Substitutions in an antibody Fv against a ParE-like toxin

The starting design is an antibody Fv set against the N-terminal stretch of its target, a type II toxin-antitoxin ParE-like toxin domain protein from the Terrabacteria group. All structures and binding outcomes here are computed predictions, not measurements.

Target sequence: MPWRGQAVPRYNKRRKKLPLEVQRALNDVQTAILKDPFVGEKKRGALSSVWVEKFRAQDDQYLVAYEIDEKVQTVTFLDIGQHENFYRDLERYRKTRQSGE

Starting design, numbered sequentially along each chain: VH: EVQLVESGGGLVQPGGSLRLSCATSGFTFDDYFMSWVRQAPGKGLVWIGEVSPDGSYTNYTPSLKDQFTISRDNAKNTLYLQMNSLRAEDTAVYYCTRDPPWLPPLGSLALDYWGQGTLVTVSS VL: DIQMTQSPSSLSASVGDRVTITCRASQDIDLQLNWYQQKPGKAPKLLIYYADYLESGVPSRFSGSGSGTDFTFTISSLQPEDIATYYCQQSYDFIFTFGQGTKLEIK

Predicted structure:
């Protein structure tokens, strides 16, 4: 049974810039994550609360980062992108948000 | 097609209790959160609360949480609202609403289908 | 608690007019704002979600815009069947809070 899904503005902004075929593939990945959030890879270190799922579209590999809140049965999508720099960019983004007032 | 049919409304005295039902069809019921919304005569919409697809999580408008209990029976495709200690201010049309877990693209929580409502009148 | 305030409370307009209704949130709700139409004697109907996405089957004359605290609902060319009360609603804090409604009448 599906969990509730939401996204931070960064996710929706980056999703909107993807090619339409990638967005369609991402819809299927989002649906699958919402039906079972725990099948993704839980990250460690600075991203220890973050889960990642990978998928392919148009011969490229994409990564989806999300967090799970079991208390309210909600998945929050954090980031979508390509390449290994994905984790470094996400880590930098989260440090800025955690330090900000 | 998607159908939500509320029942169980009627006249009830102050302090009384009432249980509303919402029979659903035309969609996979246990893929959705479900909500109740009420509207007093000539007034606006007030969200009462919701229940998760498996029934394990409920959430309510804080001022209403002690008075109302939302539940569901997925084997019967039916949503329920238990109303207790009713007062005149609880007189309203009560709507059953479908509450998708997400809408594409990922975004807001919205109530995409509504029943036609059932009237509850609390009067001496 | 997040409070939603609509303006105006009511308005009258002629067929073909551009109609604008505003909704203000008491705090930043990002894009978590929906618009509903309720025709007289009928149940509400979702028109717009996530500030500016049209629900399936909704005519293109309806649109939404805004973010943060200030949101706008627009009917580009009013039709007779658009007589209704319009509600904004936020879901940012997982509690669905409606505005008080805007009653739209045709002259």
């Amino acid at each position: 049974m599906p969990w509730r899904g939401q996204a931070v503005p960064r996710y929706n902004k980056r999703r909107k810039k993807l090619p339409l075929e990638v967005q369609r593939a991402l819809n299927d990945v989002q649906t699958a994550i919402l039906k079972d959030p725990f099948v993704g890879e839980k990250k460690r270190g600075a991203l220890s609360s973050v889960w990642v799922e990978k998928f392919r579209a148009q011969d490229d590999q994409y990564l989806v980062a999300y967090e799970i809140d079991e208390k309210v049965q909600t998945v929050t999508f954090l980031d979508i992108g390509q390449h290994e720099n994905f984790y470094r960019d996400l880590e930098r983004y989260r440090k800025t948000r955690q330090s900000g007032e | 097609e998607v159908q939500l049919v509320e029942s169980g409304g009627g006249l009830v005295q102050p302090g009384g209790s009432l249980r509303l039902s919402c029979a659903t069809s035309g969609f996979t019921f246990d893929d959705y959160f479900m909500s109740w919304v009420r509207q007093a005569p000539g007034k606006g919409l007030v969200w009462i609360g919701e229940v998760s697809p498996d029934g394990s999580y409920t959430n309510y408008t804080p001022s209403l949480k002690d008075q109302f209990t939302i539940s569901r029976d997925n084997a019967k495709n039916t949503l329920y609202l238990q109303m207790n200690s009713l007062r005149a201010e609880d007189t309203a049309v009560y709507y059953c609403t479908r509450d998708p877990p997400w809408l594409p693209p990922l975004g807001s929580l919205a109530l995409d289908y509504w029943g036609q409502g059932t009237l509850v009148t609390v009067s001496s | 608690d997040i409070q939603m305030t609509q303006s105006p409370s009511s308005l009258s307009a002629s067929v073909g007019d551009r109609v604008t209704i505003t909704c203000r949130a008491s705090q930043d709700i990002d894009l978590q704002l929906n618009w509903y139409q309720q025709k007289p004697g009928k149940a509400p109907k979702l028109l717009i979600y996530y500030a500016d996405y049209l629900e399936s089957g909704v005519p293109s004359r309806f649109s939404g815009s805004g973010s943060g605290t200030d949101f706008t609902f627009t009917i580009s060319s009013l039709q007779p069947e658009d007589i209704a009360t319009y509600y904004c609603q936020q879901s940012y804090d997982f509690i669905f809070t409606f505005g008080q409604g805007t009653k739209l009448e045709i002259k």

Target Arg4 forms salt bridges with heavy-chain Glu50 and Asp99 and is flanked by heavy-chain Phe33 and Leu109. CDR-H2 covers target Met1, Pro2, Val72 and Gln73, while CDR-H3 runs past target Gly5 toward the helices. The light chain adds contacts that include target Pro9, Asn12 and Thr74.

The first variant, heavy-chain Asp31 to His in CDR-H1, is a poorer predicted binder than the start. The aspartate only grazes target Pro2, so its contacts do not explain why the histidine version lacks a reliable pose.

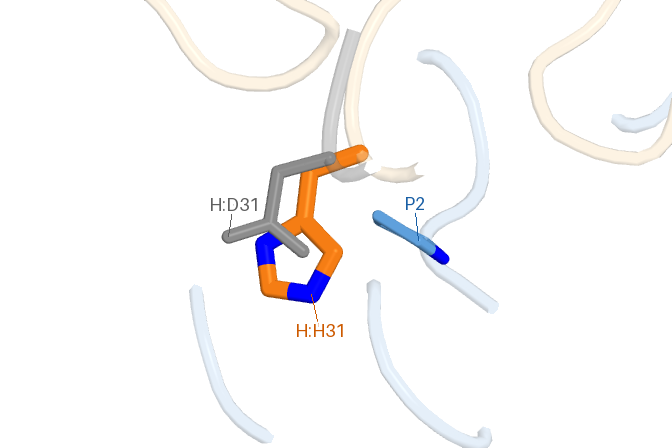
Heavy-chain Asp31 to His beside target Pro2, with the old side chain gray, the new one orange and the target blue. These views use one predicted model apiece and draw its polar contacts as dashes; the text follows the consensus of the predictions, so the two can differ.

Heavy-chain Trp102 to Lys in CDR-H3 also gives a poorer predicted binder. The indole rests against target Gly5 and Leu34, and the variant cannot be placed with confidence. A flexible, charged chain probably cannot replace that broad nonpolar surface.

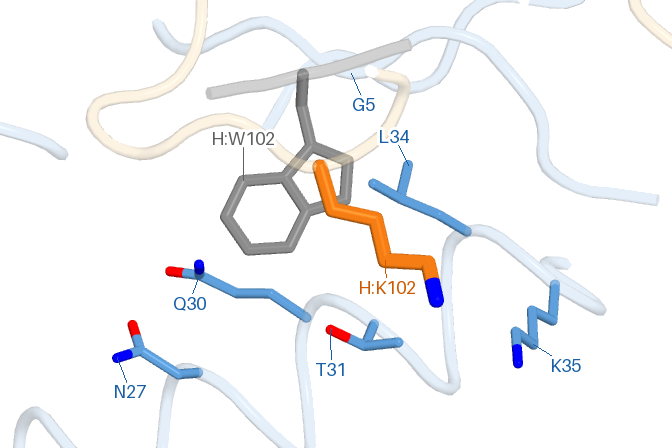
Heavy-chain Trp102 to Lys, overlaid on the earlier pose, near target Gly5, Gln30 and Leu34.

With light-chain Tyr50 to Leu in CDR-L2, predicted binding is about unchanged. Tyrosine touches and hydrogen-bonds to target Asn12, whereas leucine finds no lasting contact, suggesting that this bond is dispensable. The start remains the running best.

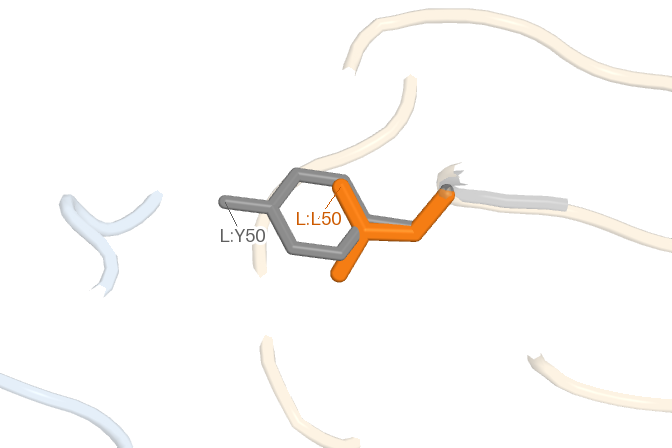
Light-chain Tyr50 to Leu, with the old binder overlaid on the new pose.

Pairing heavy-chain Asp30 to Ser in CDR-H1 with Leu106 to Pro in CDR-H3 makes a poorer predicted binder. Asp30 lies against target Met1, while Leu106 contacts target Gln30 and Phe77 and bonds through its backbone to Asn12. The variant has no dependable pose, and neither substitution can be blamed alone.

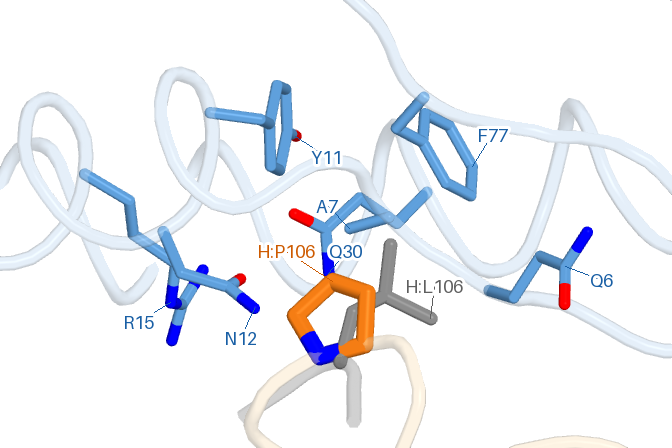
Heavy-chain Leu106 to Pro near target Asn12, Gln30 and Phe77.

Heavy-chain Pro53 to Ser in CDR-H2 yields a better predicted binder and becomes the running best. Serine keeps the contact with target Met1 and Pro2 and adds a hydrogen bond to the Pro2 backbone. Proline has no donor to offer, so this bond plausibly explains the gain.

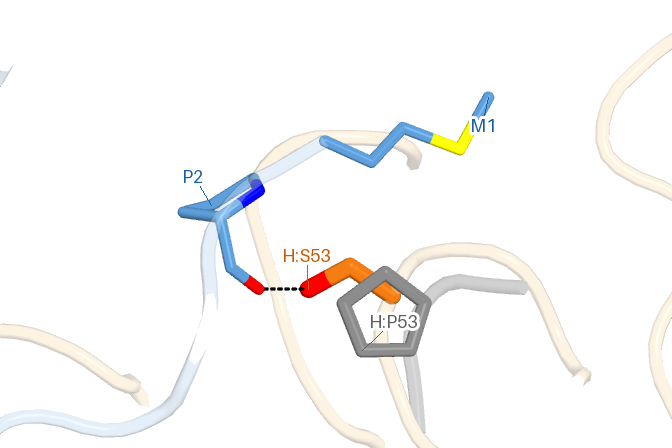
Heavy-chain Pro53 to Ser beside target Met1 and Pro2.

Heavy-chain Asp99 to Val with Leu106 to Pro, both in CDR-H3, is a better predicted binder again, and both are carried forward. Valine gives up a salt bridge to target Arg4. Proline trades target Gln30 and Phe77 for Ala7 and Asn12, keeping the backbone bond to Asn12. Elsewhere, heavy-chain Phe33 gains target Gln73, and light-chain Tyr50 moves its hydrogen bond to the target Ala7 backbone. The interface seems to resettle, and since the same proline appeared in a poorer variant, its value may depend on its company.

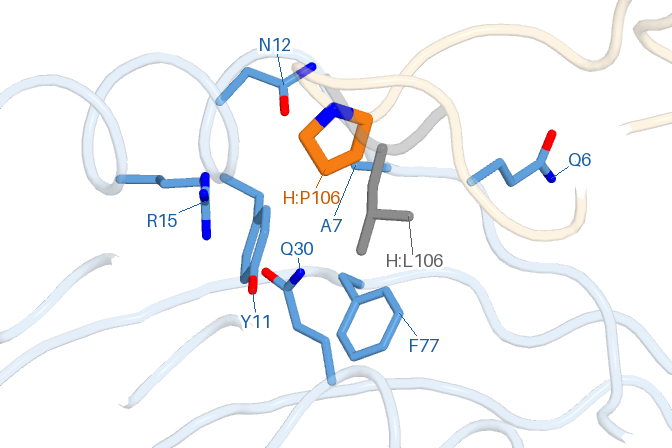
Heavy-chain Leu106 to Pro among target Ala7, Asn12, Gln30 and Phe77.

Changing heavy-chain Phe33 to Tyr in CDR-H1 and Ser53 to Ile produces a far poorer predicted binder, with no trustworthy pose. Phe33 sits among target Trp3, Arg4 and Gln73, where an added hydroxyl may not fit. Isoleucine, meanwhile, lacks the serine hydroxyl that can bond to target Pro2.

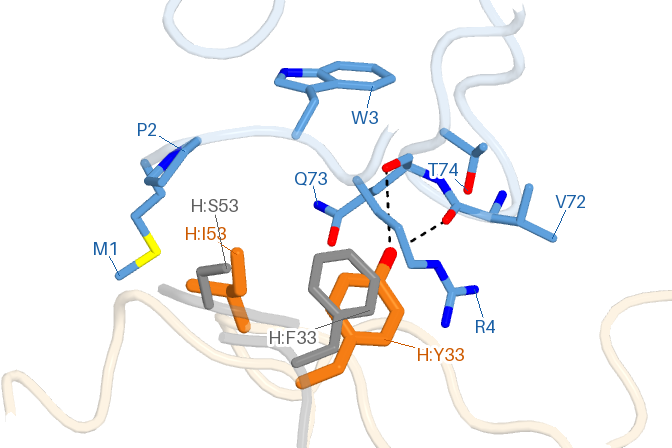
Heavy-chain Phe33 to Tyr and Ser53 to Ile near target Pro2, Trp3, Arg4 and Gln73.

The variant with heavy-chain Asp54 to Ile in CDR-H2 and Leu109 to Glu in CDR-H3 is also a far poorer predicted binder, and its placement is uncertain. Asp54 contacts target Met1, and Leu109 lies against target Arg4. Although glutamate could pair with arginine, nonpolar packing may matter more here. The two effects cannot be separated.

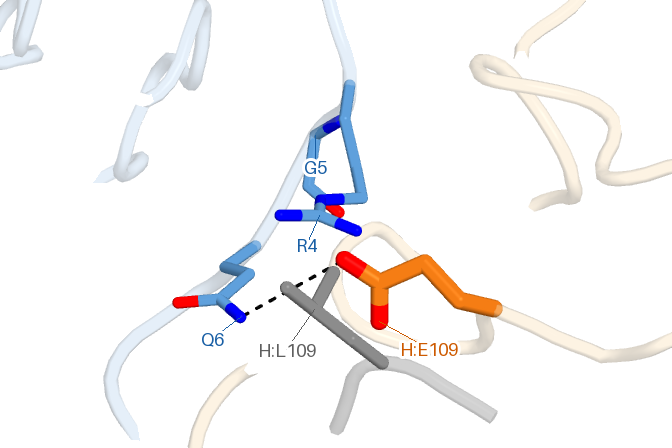
Heavy-chain Leu109 to Glu beside target Arg4, Gly5 and Gln6.

Heavy-chain Phe33 to Val, combined with Tyr57 to Trp in CDR-H2, makes a much poorer predicted binder without a settled pose. Valine could leave a gap beside target Trp3 and Arg4, or tryptophan could crowd target Lys71, Val72 and Gln73, where the tyrosine rests.

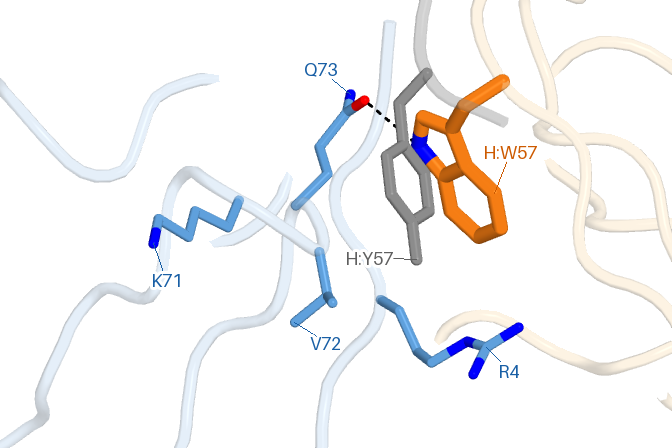
Heavy-chain Tyr57 to Trp near target Lys71, Val72 and Gln73.

Returning heavy-chain Pro106 to Leu while changing light-chain Phe94 to His in CDR-L3 gives a comparable predicted binder, and neither is kept. Leucine touches target Asn12 without the backbone bond, and histidine retains target Val72 but loses Thr74. Heavy-chain Trp102 regains target Leu34, perhaps offsetting those losses.

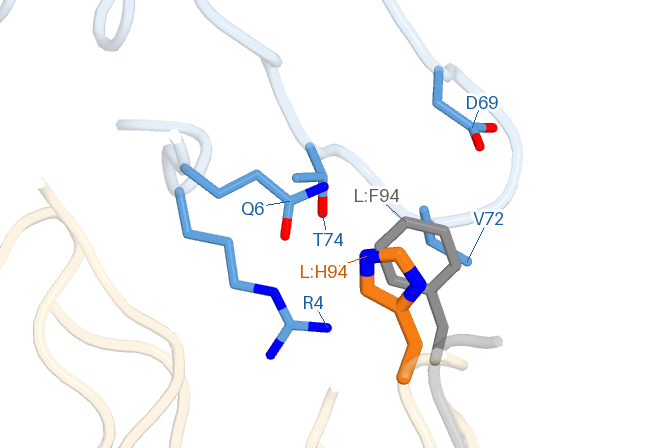
Light-chain Phe94 to His beside target Val72 and Thr74.

With heavy-chain Ser53 to Tyr and, in CDR-H3, Pro105 to Val, the Fv is a far poorer predicted binder and cannot be positioned reliably. Pro105 only brushes target Asn12 but may hold the loop in shape. Tyrosine may be too bulky where serine bonds to target Pro2.

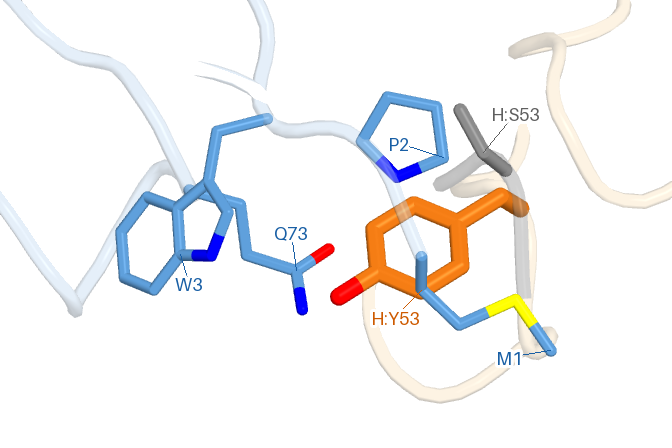
Heavy-chain Ser53 to Tyr near target Met1, Pro2 and Trp3.

Heavy-chain Asp30 to Ser, together with Ser52 to Gly in CDR-H2, gives a better predicted binder and the new running best. Ser30 settles against target Met1, which the aspartate by now only skims, while Gly52 gives up a hydrogen bond to target Gln73. Smaller residues may allow a closer fit, though neither substitution is tested alone.

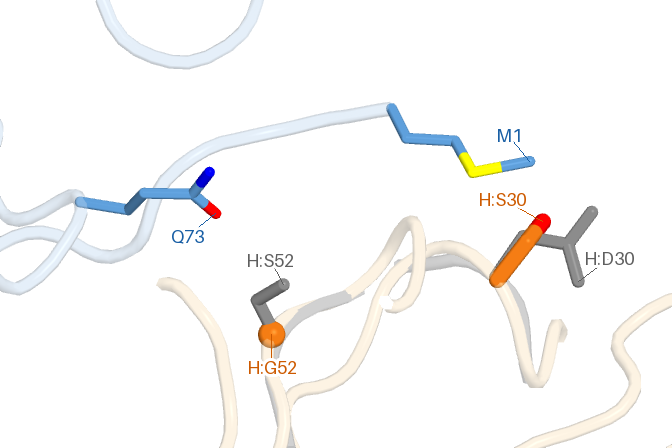
Heavy-chain Asp30 to Ser and Ser52 to Gly with target Met1 and Gln73.

Heavy-chain Leu109 to Ile leaves predicted binding about level and is not adopted. Isoleucine keeps the contact with target Arg4 and also reaches Gln6, so either aliphatic side chain appears to serve.

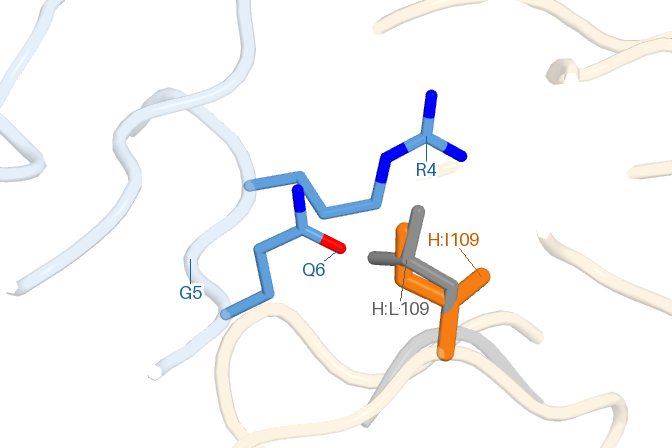
Heavy-chain Leu109 to Ile beside target Arg4 and Gln6.

Combining heavy-chain Glu50 to Thr in CDR-H2 with Gly107 to Leu in CDR-H3 results in a far poorer predicted binder with no credible pose. Threonine cannot replace the salt bridge to target Arg4. Gly107 bonds backbone to backbone with target Ala7, a close approach that leucine might obstruct. Either loss could be responsible.

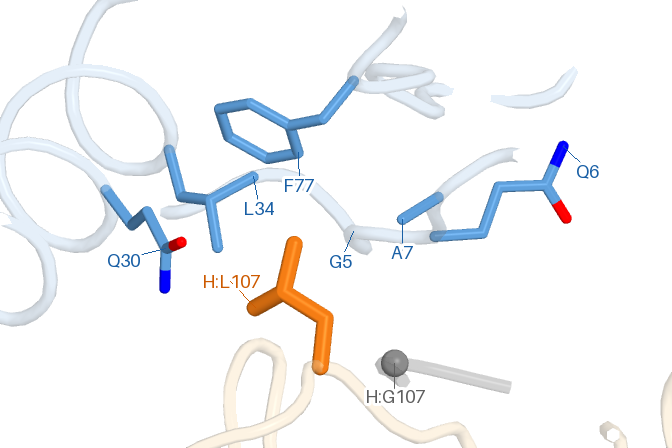
Heavy-chain Gly107 to Leu near target Gln6, Ala7 and Phe77.

Heavy-chain Glu50 to Asp with light-chain Tyr50 to Arg is a poorer predicted binder. Aspartate still pairs with target Arg4, and arginine keeps the bond to the target Ala7 backbone. Heavy-chain Phe33 loses target Gln73, but CDR-H3 picks up target Leu34 and Arg15, so the contacts offer no clear explanation.

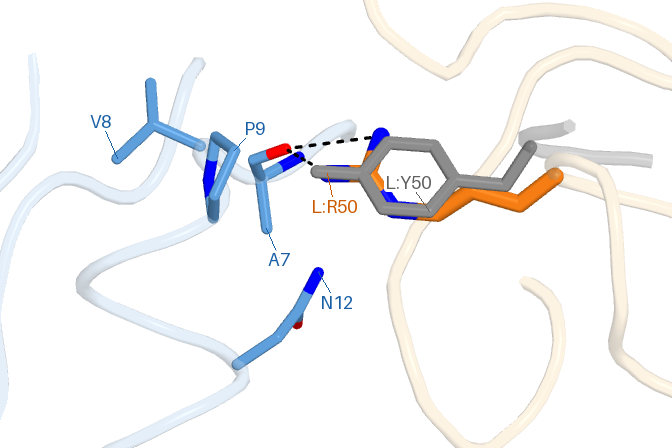
Light-chain Tyr50 to Arg near target Ala7, Pro9 and Asn12.

On its own, heavy-chain Phe33 to Tyr makes a far poorer predicted binder, with no convincing pose. The only addition is a hydroxyl, which suggests that the space among target Trp3, Arg4 and Gln73 is too tight or offers it no partner. This substitution could also account for the earlier result with heavy-chain Ile53.

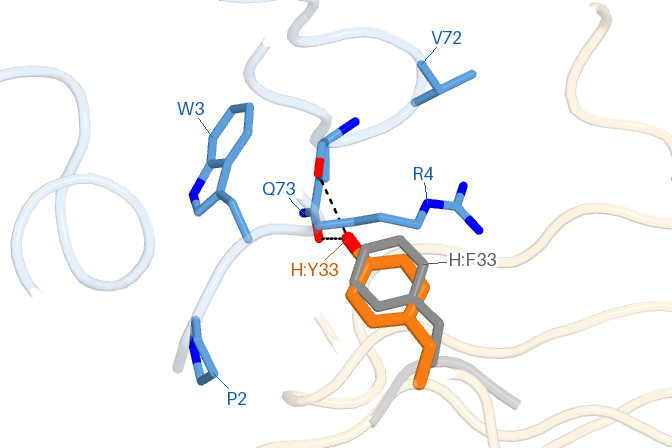
Heavy-chain Phe33 to Tyr among target Trp3, Arg4 and Gln73.

Reverting heavy-chain Ser53 to Pro alongside light-chain Phe94 to His gives a much poorer predicted binder. Proline touches target Pro2 without the hydrogen bond, and histidine again loses target Thr74. Bonds from heavy-chain Ser56 to target Gln73 and light-chain Gln32 to target Gln6 also disappear. Since His94 appeared in a neutral variant and Ser53 helped alone, the reversion is the likelier cause.

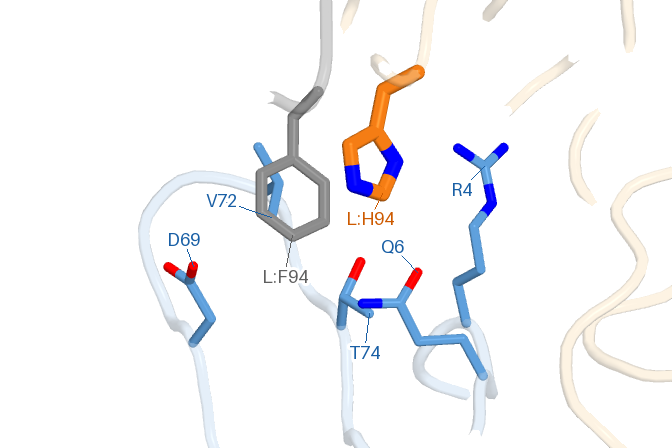
Light-chain Phe94 to His near target Gln6, Val72 and Thr74.

The best design overall carries heavy-chain Asp30 to Ser, Ser52 to Gly, Pro53 to Ser, Asp99 to Val and Leu106 to Pro, with the light chain unchanged. It is a far better predicted binder than the start, although confidence in its modelled interface is only moderate.

Final design: VH: EVQLVESGGGLVQPGGSLRLSCATSGFTFSDYFMSWVRQAPGKGLVWIGEVGSDGSYTNYTPSLKDQFTISRDNAKNTLYLQMNSLRAEDTAVYYCTRVPPWLPPPGSLALDYWGQGTLVTVSS VL: DIQMTQSPSSLSASVGDRVTITCRASQDIDLQLNWYQQKPGKAPKLLIYYADYLESGVPSRFSGSGSGTDFTFTISSLQPEDIATYYCQQSYDFIFTFGQGTKLEIK

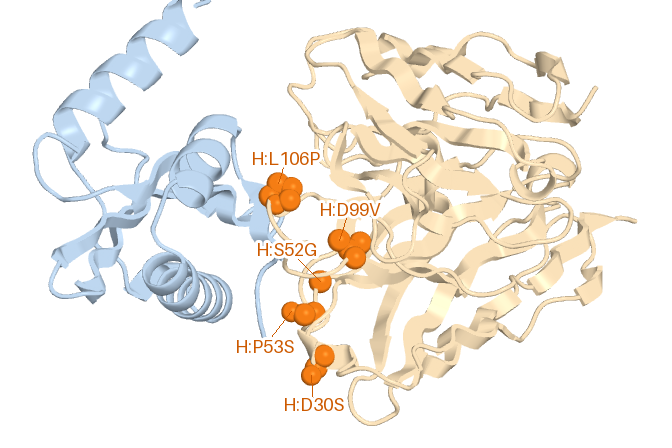
The final complex, with the target pale blue, the binder pale orange and side chains that differ from the start as orange spheres.

The predictions favor a binder that follows the target's N-terminal backbone closely and surrounds target Arg4. Around that arginine, they prefer phenylalanine at heavy-chain 33, glutamate at heavy-chain 50 and leucine or isoleucine at heavy-chain 109, while the salt bridge from heavy-chain 99 appears dispensable. A small hydrogen-bond donor at heavy-chain 53 suits target Pro2, and the backbones of heavy-chain Pro101 and Gly107 pair with target Gly5 and Ala7. Heavy-chain Trp102 supplies a broad aromatic surface, reaching target Tyr11, Gln30 and Phe77 in the best design, and heavy-chain Tyr57 covers target Lys71 to Gln73. Light-chain positions 50 and 94 look more tolerant.

The clearest heavy-chain substitutions to avoid are tyrosine at 33, lysine at 102 and histidine at 31. Bulk at heavy-chain 53 or 107, charge at 109 and a shorter side chain at 50 also look unfavorable, while small residues at 30 and 52 look helpful, though these preferences rest on paired substitutions.